A protein surface that mixes charged side chains with exposed hydrocarbon and bare backbone poses a threefold problem: a partner has to cover the nonpolar patches, accommodate the charges and replace the hydrogen bonds of the water it displaces. Such a site lay on the type IV restriction endonuclease Mrr domain-containing protein of a Candidatus Bathyarchaeota archaeon, and the binder was a nanobody.

Target sequence: MASPYIKGRAFEHYVKRKLEAREWIVTRSRGSRGVFDLLAVRNGEIMLIQCKWNNFIDEEERRNLLVKALKAGGIPVLATHINGKVKLIDIRNGKQIKI

Starting nanobody: QVQLQESGGGLVQPGGSLRLSCAASGSISGINSFGWYRQDPGKGRELVALIFSDDGTAYAGSVKGRFTISRDNAKNTVYLEMSSLKPEDTAVYYCNAIRFRRTVDTIYFWGQGTQVTVSS

This is the structural model for those sequences.
Amino acid sequence: MASPYIKGRAFEHYVKRKLEAREWIVTRSRGSRGVFDLLAVRNGEIMLIQCKWNNFIDEEERRNLLVKALKAGGIPVLATHINGKVKLIDIRNGKQIKI
Amino acid sequence: QVQLQESGGGLVQPGGSLRLSCAASGSISGINSFGWYRQDPGKGRELVALIFSDDGTAYAGSVKGRFTISRDNAKNTVYLEMSSLKPEDTAVYYCNAIRFRRTVDTIYFWGQGTQVTVSS
Repeated sequence: MASPYIKGRAFEHYVKRKLEAREWIVTRSRGSRGVFDLLAVRNGEIMLIQCKWNNFIDEEERRNLLVKALKAGGIPVLATHINGKVKLIDIRNGKQIKI
Repeated sequence: QVQLQESGGGLVQPGGSLRLSCAASGSISGINSFGWYRQDPGKGRELVALIFSDDGTAYAGSVKGRFTISRDNAKNTVYLEMSSLKPEDTAVYYCNAIRFRRTVDTIYFWGQGTQVTVSS
């Protein structure tokens, strides 16, 4: 059906809209060299979000997201799809983020 | 299967130094990174420093230049050397270890915490 690239972009858009519905200010990253896809800010909290539809982030991607989030003072987040549900996971501790 | 035990916390005056230790034991093969976190009362845990399997390090901006994370593989121990301590550094410090293969297989291990208090 849709290519993996097209599905990934639709997923990023969905995540963005879901966060905006919960009062996050969200923008798409263009200059992160793929370290994160979305930047979300709400009430002084910052999330750097990598969107991975297939629930996969490798060790290098995880390290790069962690390091960038540390530099920014933000939360390193994996947004993924598991069993028909979208989940946002804080990769520092593995806990799901409730938005 | 991984146990982490922190030590080295205590009371110190502003400008002072402390060295925290985190002894790792158990099934420690496959650990990708160790980290130090800290927690103020009523707040979530803040990531302070990371050390990766290749000894690469990263630091929160608030501690960069004052704190150094390191490890001794022979002792399976990770250290946080803290200098130029400020009252703002007062917190419970936690050691963390992460065994990562994929997101669904990631296992997080935490120590019990050690109190650091910076006060006159």

Residues are numbered sequentially along each chain, not by an antibody scheme. All structures and outcomes here were computed, and none was tested by experiment.

At the start, the nanobody's CDR2 and neighboring framework lay against a target helix bearing R63, L66, V67 and L70. CDR3 reached from target F56 to the loop spanning target I91 to G94. Each mutant was built on the best design so far, called the template, and compared with it.

The first mutant combined S53G in CDR2 with F100L in CDR3. S53 had only grazed target E59, while F100 had rested on target I57, D58, E59 and R62. In silico, the mutant's affinity was on par with the template's. G53 made no lasting contact, and L100 kept all the phenylalanine's partners except I57. Neither the serine hydroxyl nor the aromatic ring seemed essential.

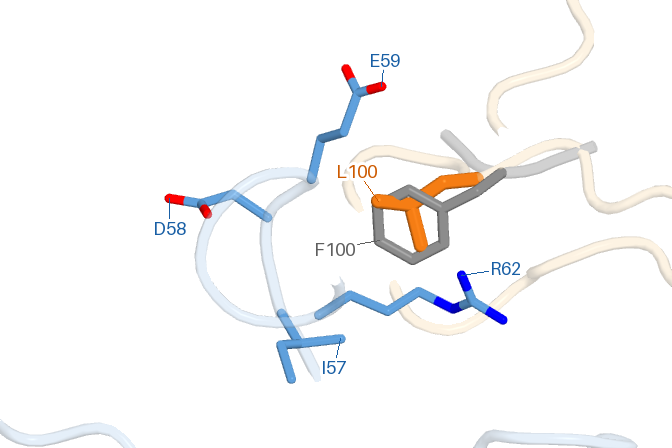
F100L beside target I57, D58, E59 and R62, with the old side chain gray, the new one orange and target residues blue. These views use one predicted model apiece and draw its polar contacts as dashes; only those that persist from model to model count as bonds in the text.

I98E and R102G were made together in CDR3, where I98 had brushed target R62 and R92, and R102 had leaned on target F56. The pair was likely a setback. E98 formed a salt bridge with R62, but G102 hardly reached F56, and binder N32 and W110 lost their contacts with target E59 and N93. An exposed ion pair may have repaid too little, although the two mutations could not be judged separately.

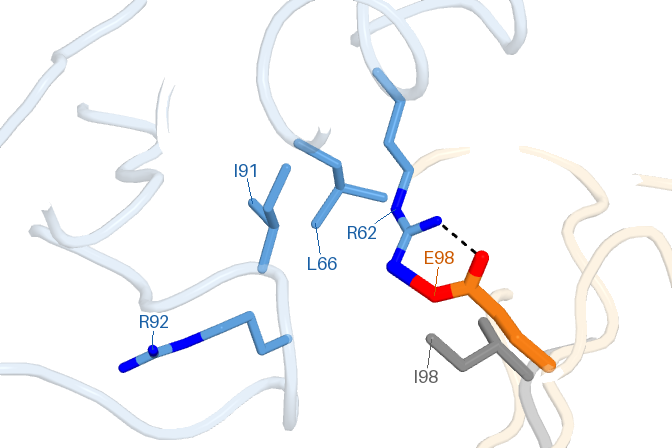
I98E with target R62, L66, I91 and R92.

F100L was then made alone, again replacing the ring that lay across target I57 to E59 and R62. The binder bearing it was predicted to engage the target about as tightly as the template did. Leucine again covered D58, E59 and R62, suggesting that the contact with I57 was worth little.

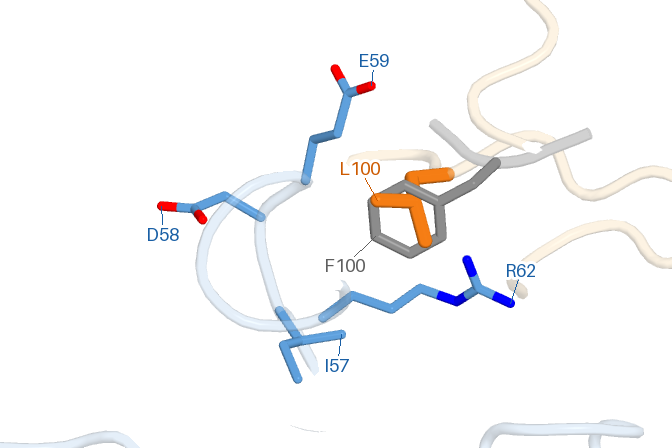
F100L with target I57, D58, E59 and R62.

F52L altered the CDR2 residue seated on target R63 and V67. The modelled complex bound far less tightly than the template's, and no reliable pose emerged. A flat ring can lie along an arginine while covering an adjacent valine, which the smaller, branched leucine probably could not do.

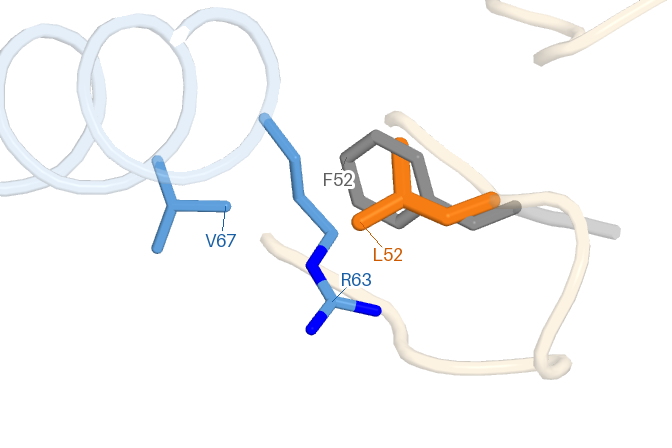
F52L with target R63 and V67.

F100R put a charge in place of the ring on target I57, D58, E59 and R62. Carrying it, the binder formed a predicted interaction that roughly matched the template's. R100 made a salt bridge with E59 and a hydrogen bond to the I57 backbone, but also lay against the positive R62. Attraction and repulsion may have cancelled.

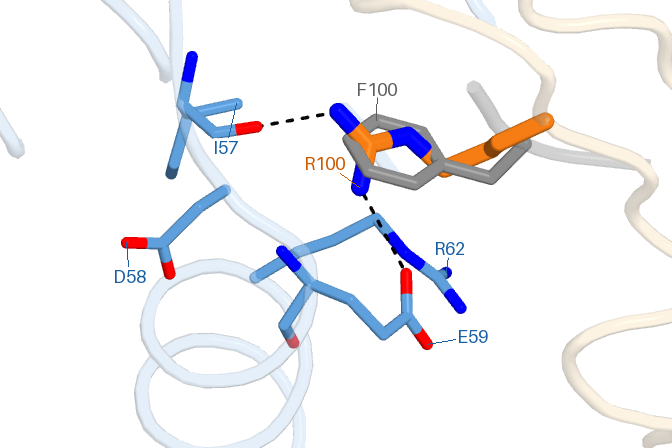
F100R with target I57, D58, E59 and R62.

Y108D replaced a CDR3 tyrosine that hydrogen-bonded to the backbone of target I91 and lay along I91, R92, N93 and G94. Computed affinity fell far below the template's, and the binder could not be placed with confidence. Aspartate presumably had neither the reach for that hydrogen bond nor the surface to cover the loop.

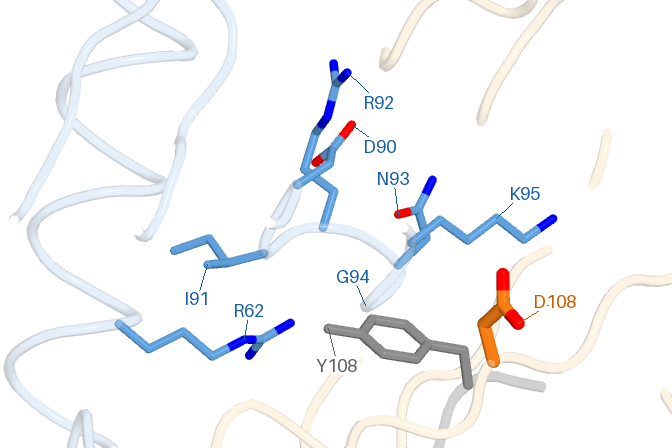
Y108D with target R62 and the stretch from D90 to K95.

The next mutant paired F100W with T103G. F100 had covered target I57 to E59 and R62, whereas T103 had only skimmed target N55, F56, I57 and L78. This was likely an improvement, and the mutant became the template. W100 lay on E59, R62 and R63, and G103 made a backbone-to-backbone hydrogen bond with N55. The backbones of binder R101 and V104 bonded to target R62 and N55, and binder R102 bonded to the target N54 backbone. CDR3 seemed to have settled closer, though this mutant alone could not apportion the credit.

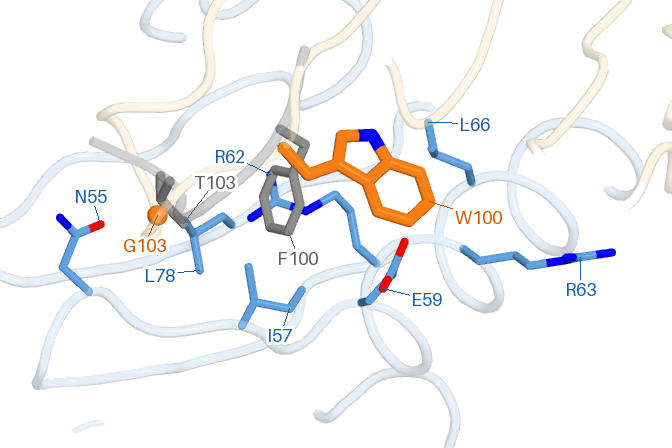
F100W and T103G with target N55, I57, E59, R62, R63, L66 and L78.

D105T changed a CDR3 residue in only glancing contact with target N55. The binder bearing it was predicted to engage the target far less tightly than the template did. T105 found no steady partner, binder W100 slid from target R62 and R63 toward F56 and I57, and binder R101 lost its bond to R62. The aspartate may have been holding the loop in shape, a role its sparse contacts would not reveal.

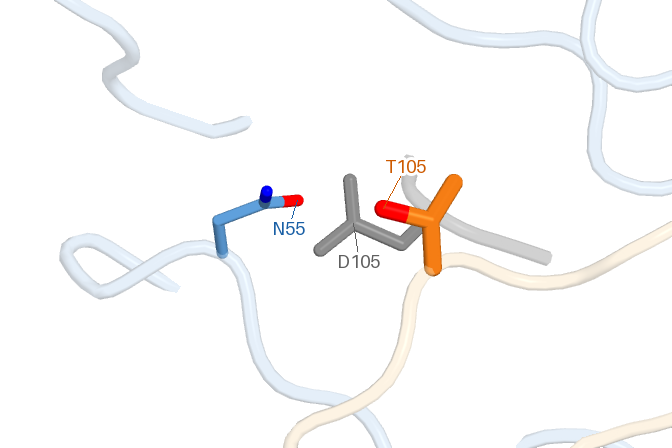
D105T with target N55.

W100Y exchanged the indole on target E59, R62 and R63 for a phenol. The modelled complex bound about as tightly as the template's. Y100 touched only R62, whose hydrogen bond with binder R101 gave way to one with binder Y108. Position 100 again appeared tolerant, and tryptophan stayed.

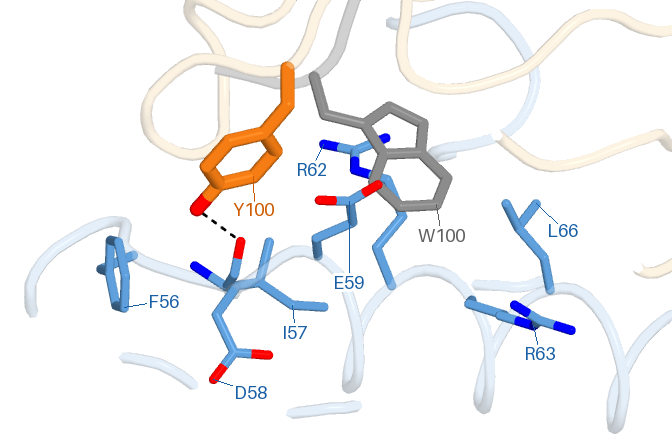
W100Y with target F56 to E59, R62, R63 and L66.

Y108Q removed the ring lying along target I91 to G94, together with its hydroxyl. Carrying it, the binder formed a weaker predicted interaction than the template did. Q108 touched only N93, and framework Y37 lost its hold on target R92. The tyrosine had apparently supported its neighbor's contacts as well as its own.

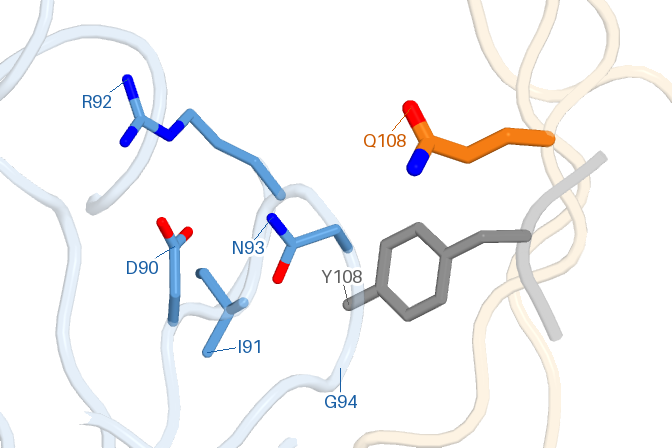
Y108Q with target D90 to G94.

Y108W placed a larger ring at that same contact with target I91 to G94. In silico, affinity declined steeply relative to the template, leaving no credible pose. Aromatic character evidently was not enough: the loop seemed to require tyrosine's particular shape and terminal hydroxyl.

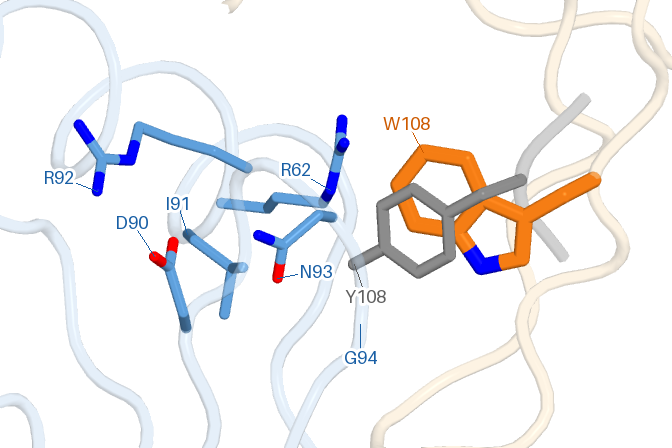
Y108W with target R62 and D90 to G94.

G103T restored threonine where the glycine backbone had bonded to target N55, leaving W100 in place. It was likely a setback. T103 packed against target L78, but the N55 bond disappeared, as did those from binder R101 and R102 to target R62 and N54. This isolated a contribution from glycine, which probably let the loop adopt a shape suited to backbone hydrogen bonding.

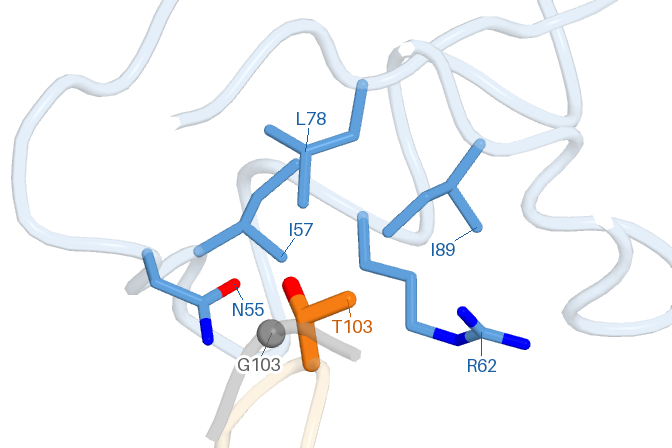
G103T with target N55, I57, R62, L78 and I89.

F52I and G103L together replaced the ring on target R63 and V67 and the glycine bonded to target N55. The binder bearing both was predicted to engage the target far less tightly than the template did, and it had no dependable pose. Either mutation could have been responsible, since both positions had already resisted substitution.

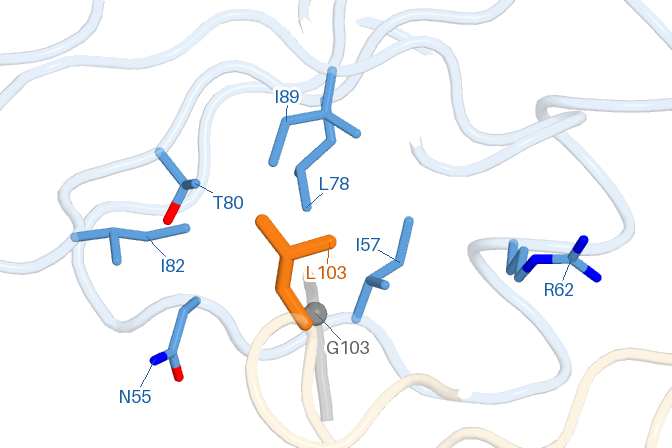
G103L with target N55, I57, R62, L78, T80, I82 and I89.

R102V was combined with G103A. R102 had rested on target F56 and bonded to the target N54 backbone, while G103 had bonded to target N55. The modelled complex bound much less tightly than the template's. V102 still met F56, but A103 merely grazed N55 and I57, and the backbone bonds from binder R101 and V104 vanished. Even a methyl group at 103 may have been too much, though the valine could have shared the blame.

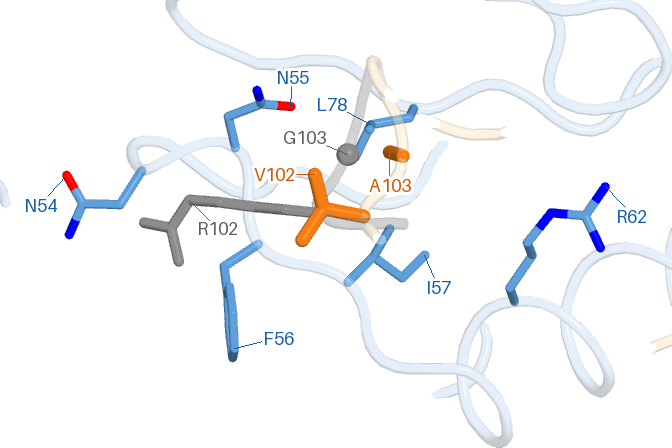
R102V and G103A with target N54 to I57, R62 and L78.

T106S removed a methyl group from a CDR3 residue hydrogen-bonded to target R62. Carrying it, the binder formed a stronger predicted interaction than the template did, and it became the new template. S106 kept the bond, and the backbone of binder G103 gained another to R62. The smaller side chain perhaps let the loop close more snugly around the arginine.

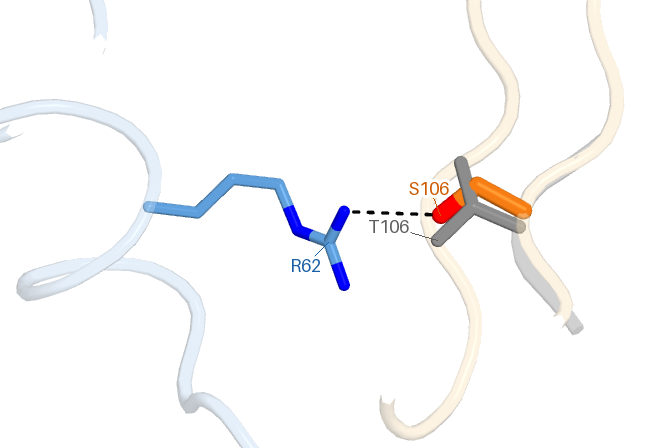
T106S with target R62.

R102N shortened and neutralized the side chain resting on target F56. Computed affinity declined relative to the template. N102 still lay against F56, so the contacts did not explain the loss.

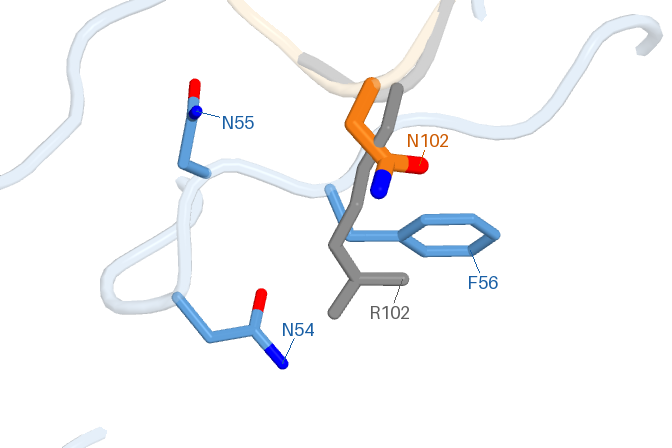
R102N with target N54, N55 and F56.

S33V changed a CDR1 residue that had no steady contact with the target. It was likely an improvement, and it was carried forward. V33 only brushed target L66, but CDR3 rearranged: G103 bonded backbone to backbone with target I57, and V104 packed on target F56 and T80, while R102 left F56 and V104 gave up its bond to target N55. The benefit may have been partly indirect, through the positioning of CDR3.

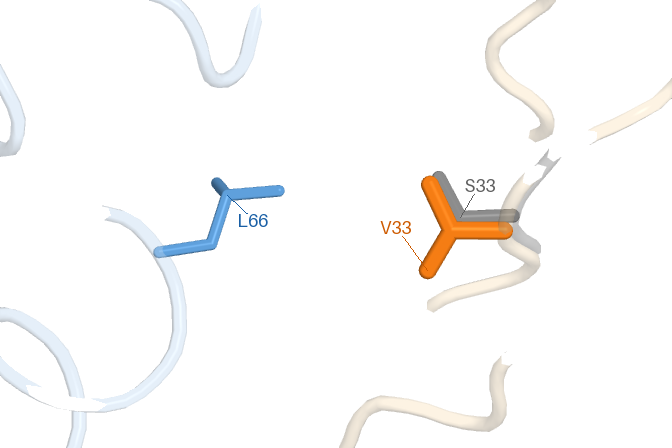
S33V with target L66.

G103Q added a long polar side chain to the residue whose backbone bonded to target I57 and R62. The binder bearing it was predicted to engage the target less tightly than the template did. Q103 kept the R62 bond and packed on target F56, but the I57 bond passed to binder R102. Binder V104, D105 and L50 lost contacts with target F56, R62 and L66, respectively. Once more, a side chain here seemed to disturb more than it added.

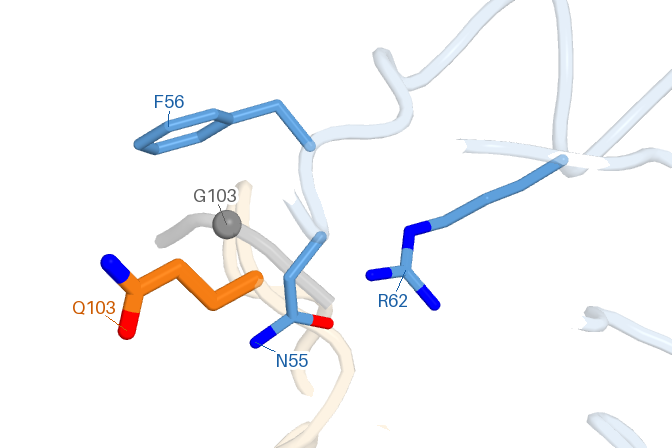
G103Q with target N55, F56 and R62.

The best design therefore carried S33V, F100W, T103G and T106S. It had a confidently modelled interface and was predicted to bind far better than the starting nanobody.

Final nanobody: QVQLQESGGGLVQPGGSLRLSCAASGSISGINVFGWYRQDPGKGRELVALIFSDDGTAYAGSVKGRFTISRDNAKNTVYLEMSSLKPEDTAVYYCNAIRWRRGVDSIYFWGQGTQVTVSS

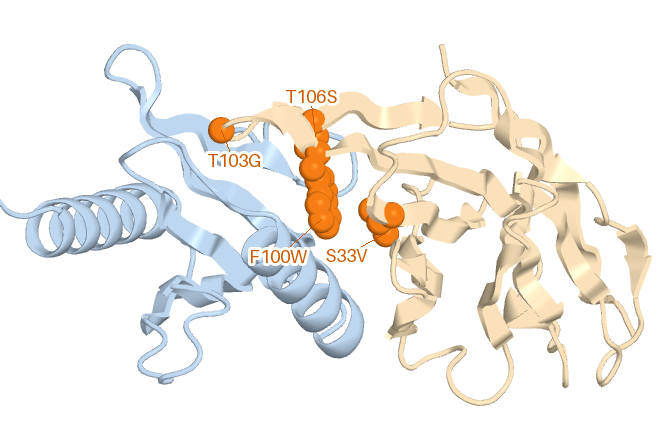
The final complex, with the target pale blue, the binder pale orange and side chains differing from the start as orange spheres.

For this target, the predictions favored two aromatic anchors on the binder: phenylalanine at 52 over target R63 and V67, and tyrosine at 108 along target I91 to G94. Around them, in positions never varied, binder L47, L50 and A58 covered the helix's nonpolar face, D54 paired with target R63, and Y37 held target R92.

Between the anchors, the predictions favored a CDR3 that offered its backbone to target I57 and R62, with glycine at 103 and the small hydroxyl of serine at 106. Arginine at 102 and aspartate at 105 were worth keeping, and valine was preferred to serine at 33. Position 100 accepted aromatic, aliphatic and basic side chains. The changes to avoid were aliphatic replacements for F52, smaller or larger substitutes for Y108, and any side chain at 103. New salt bridges brought no predicted gain in the mutants that formed them, whereas every advance came with a new backbone hydrogen bond.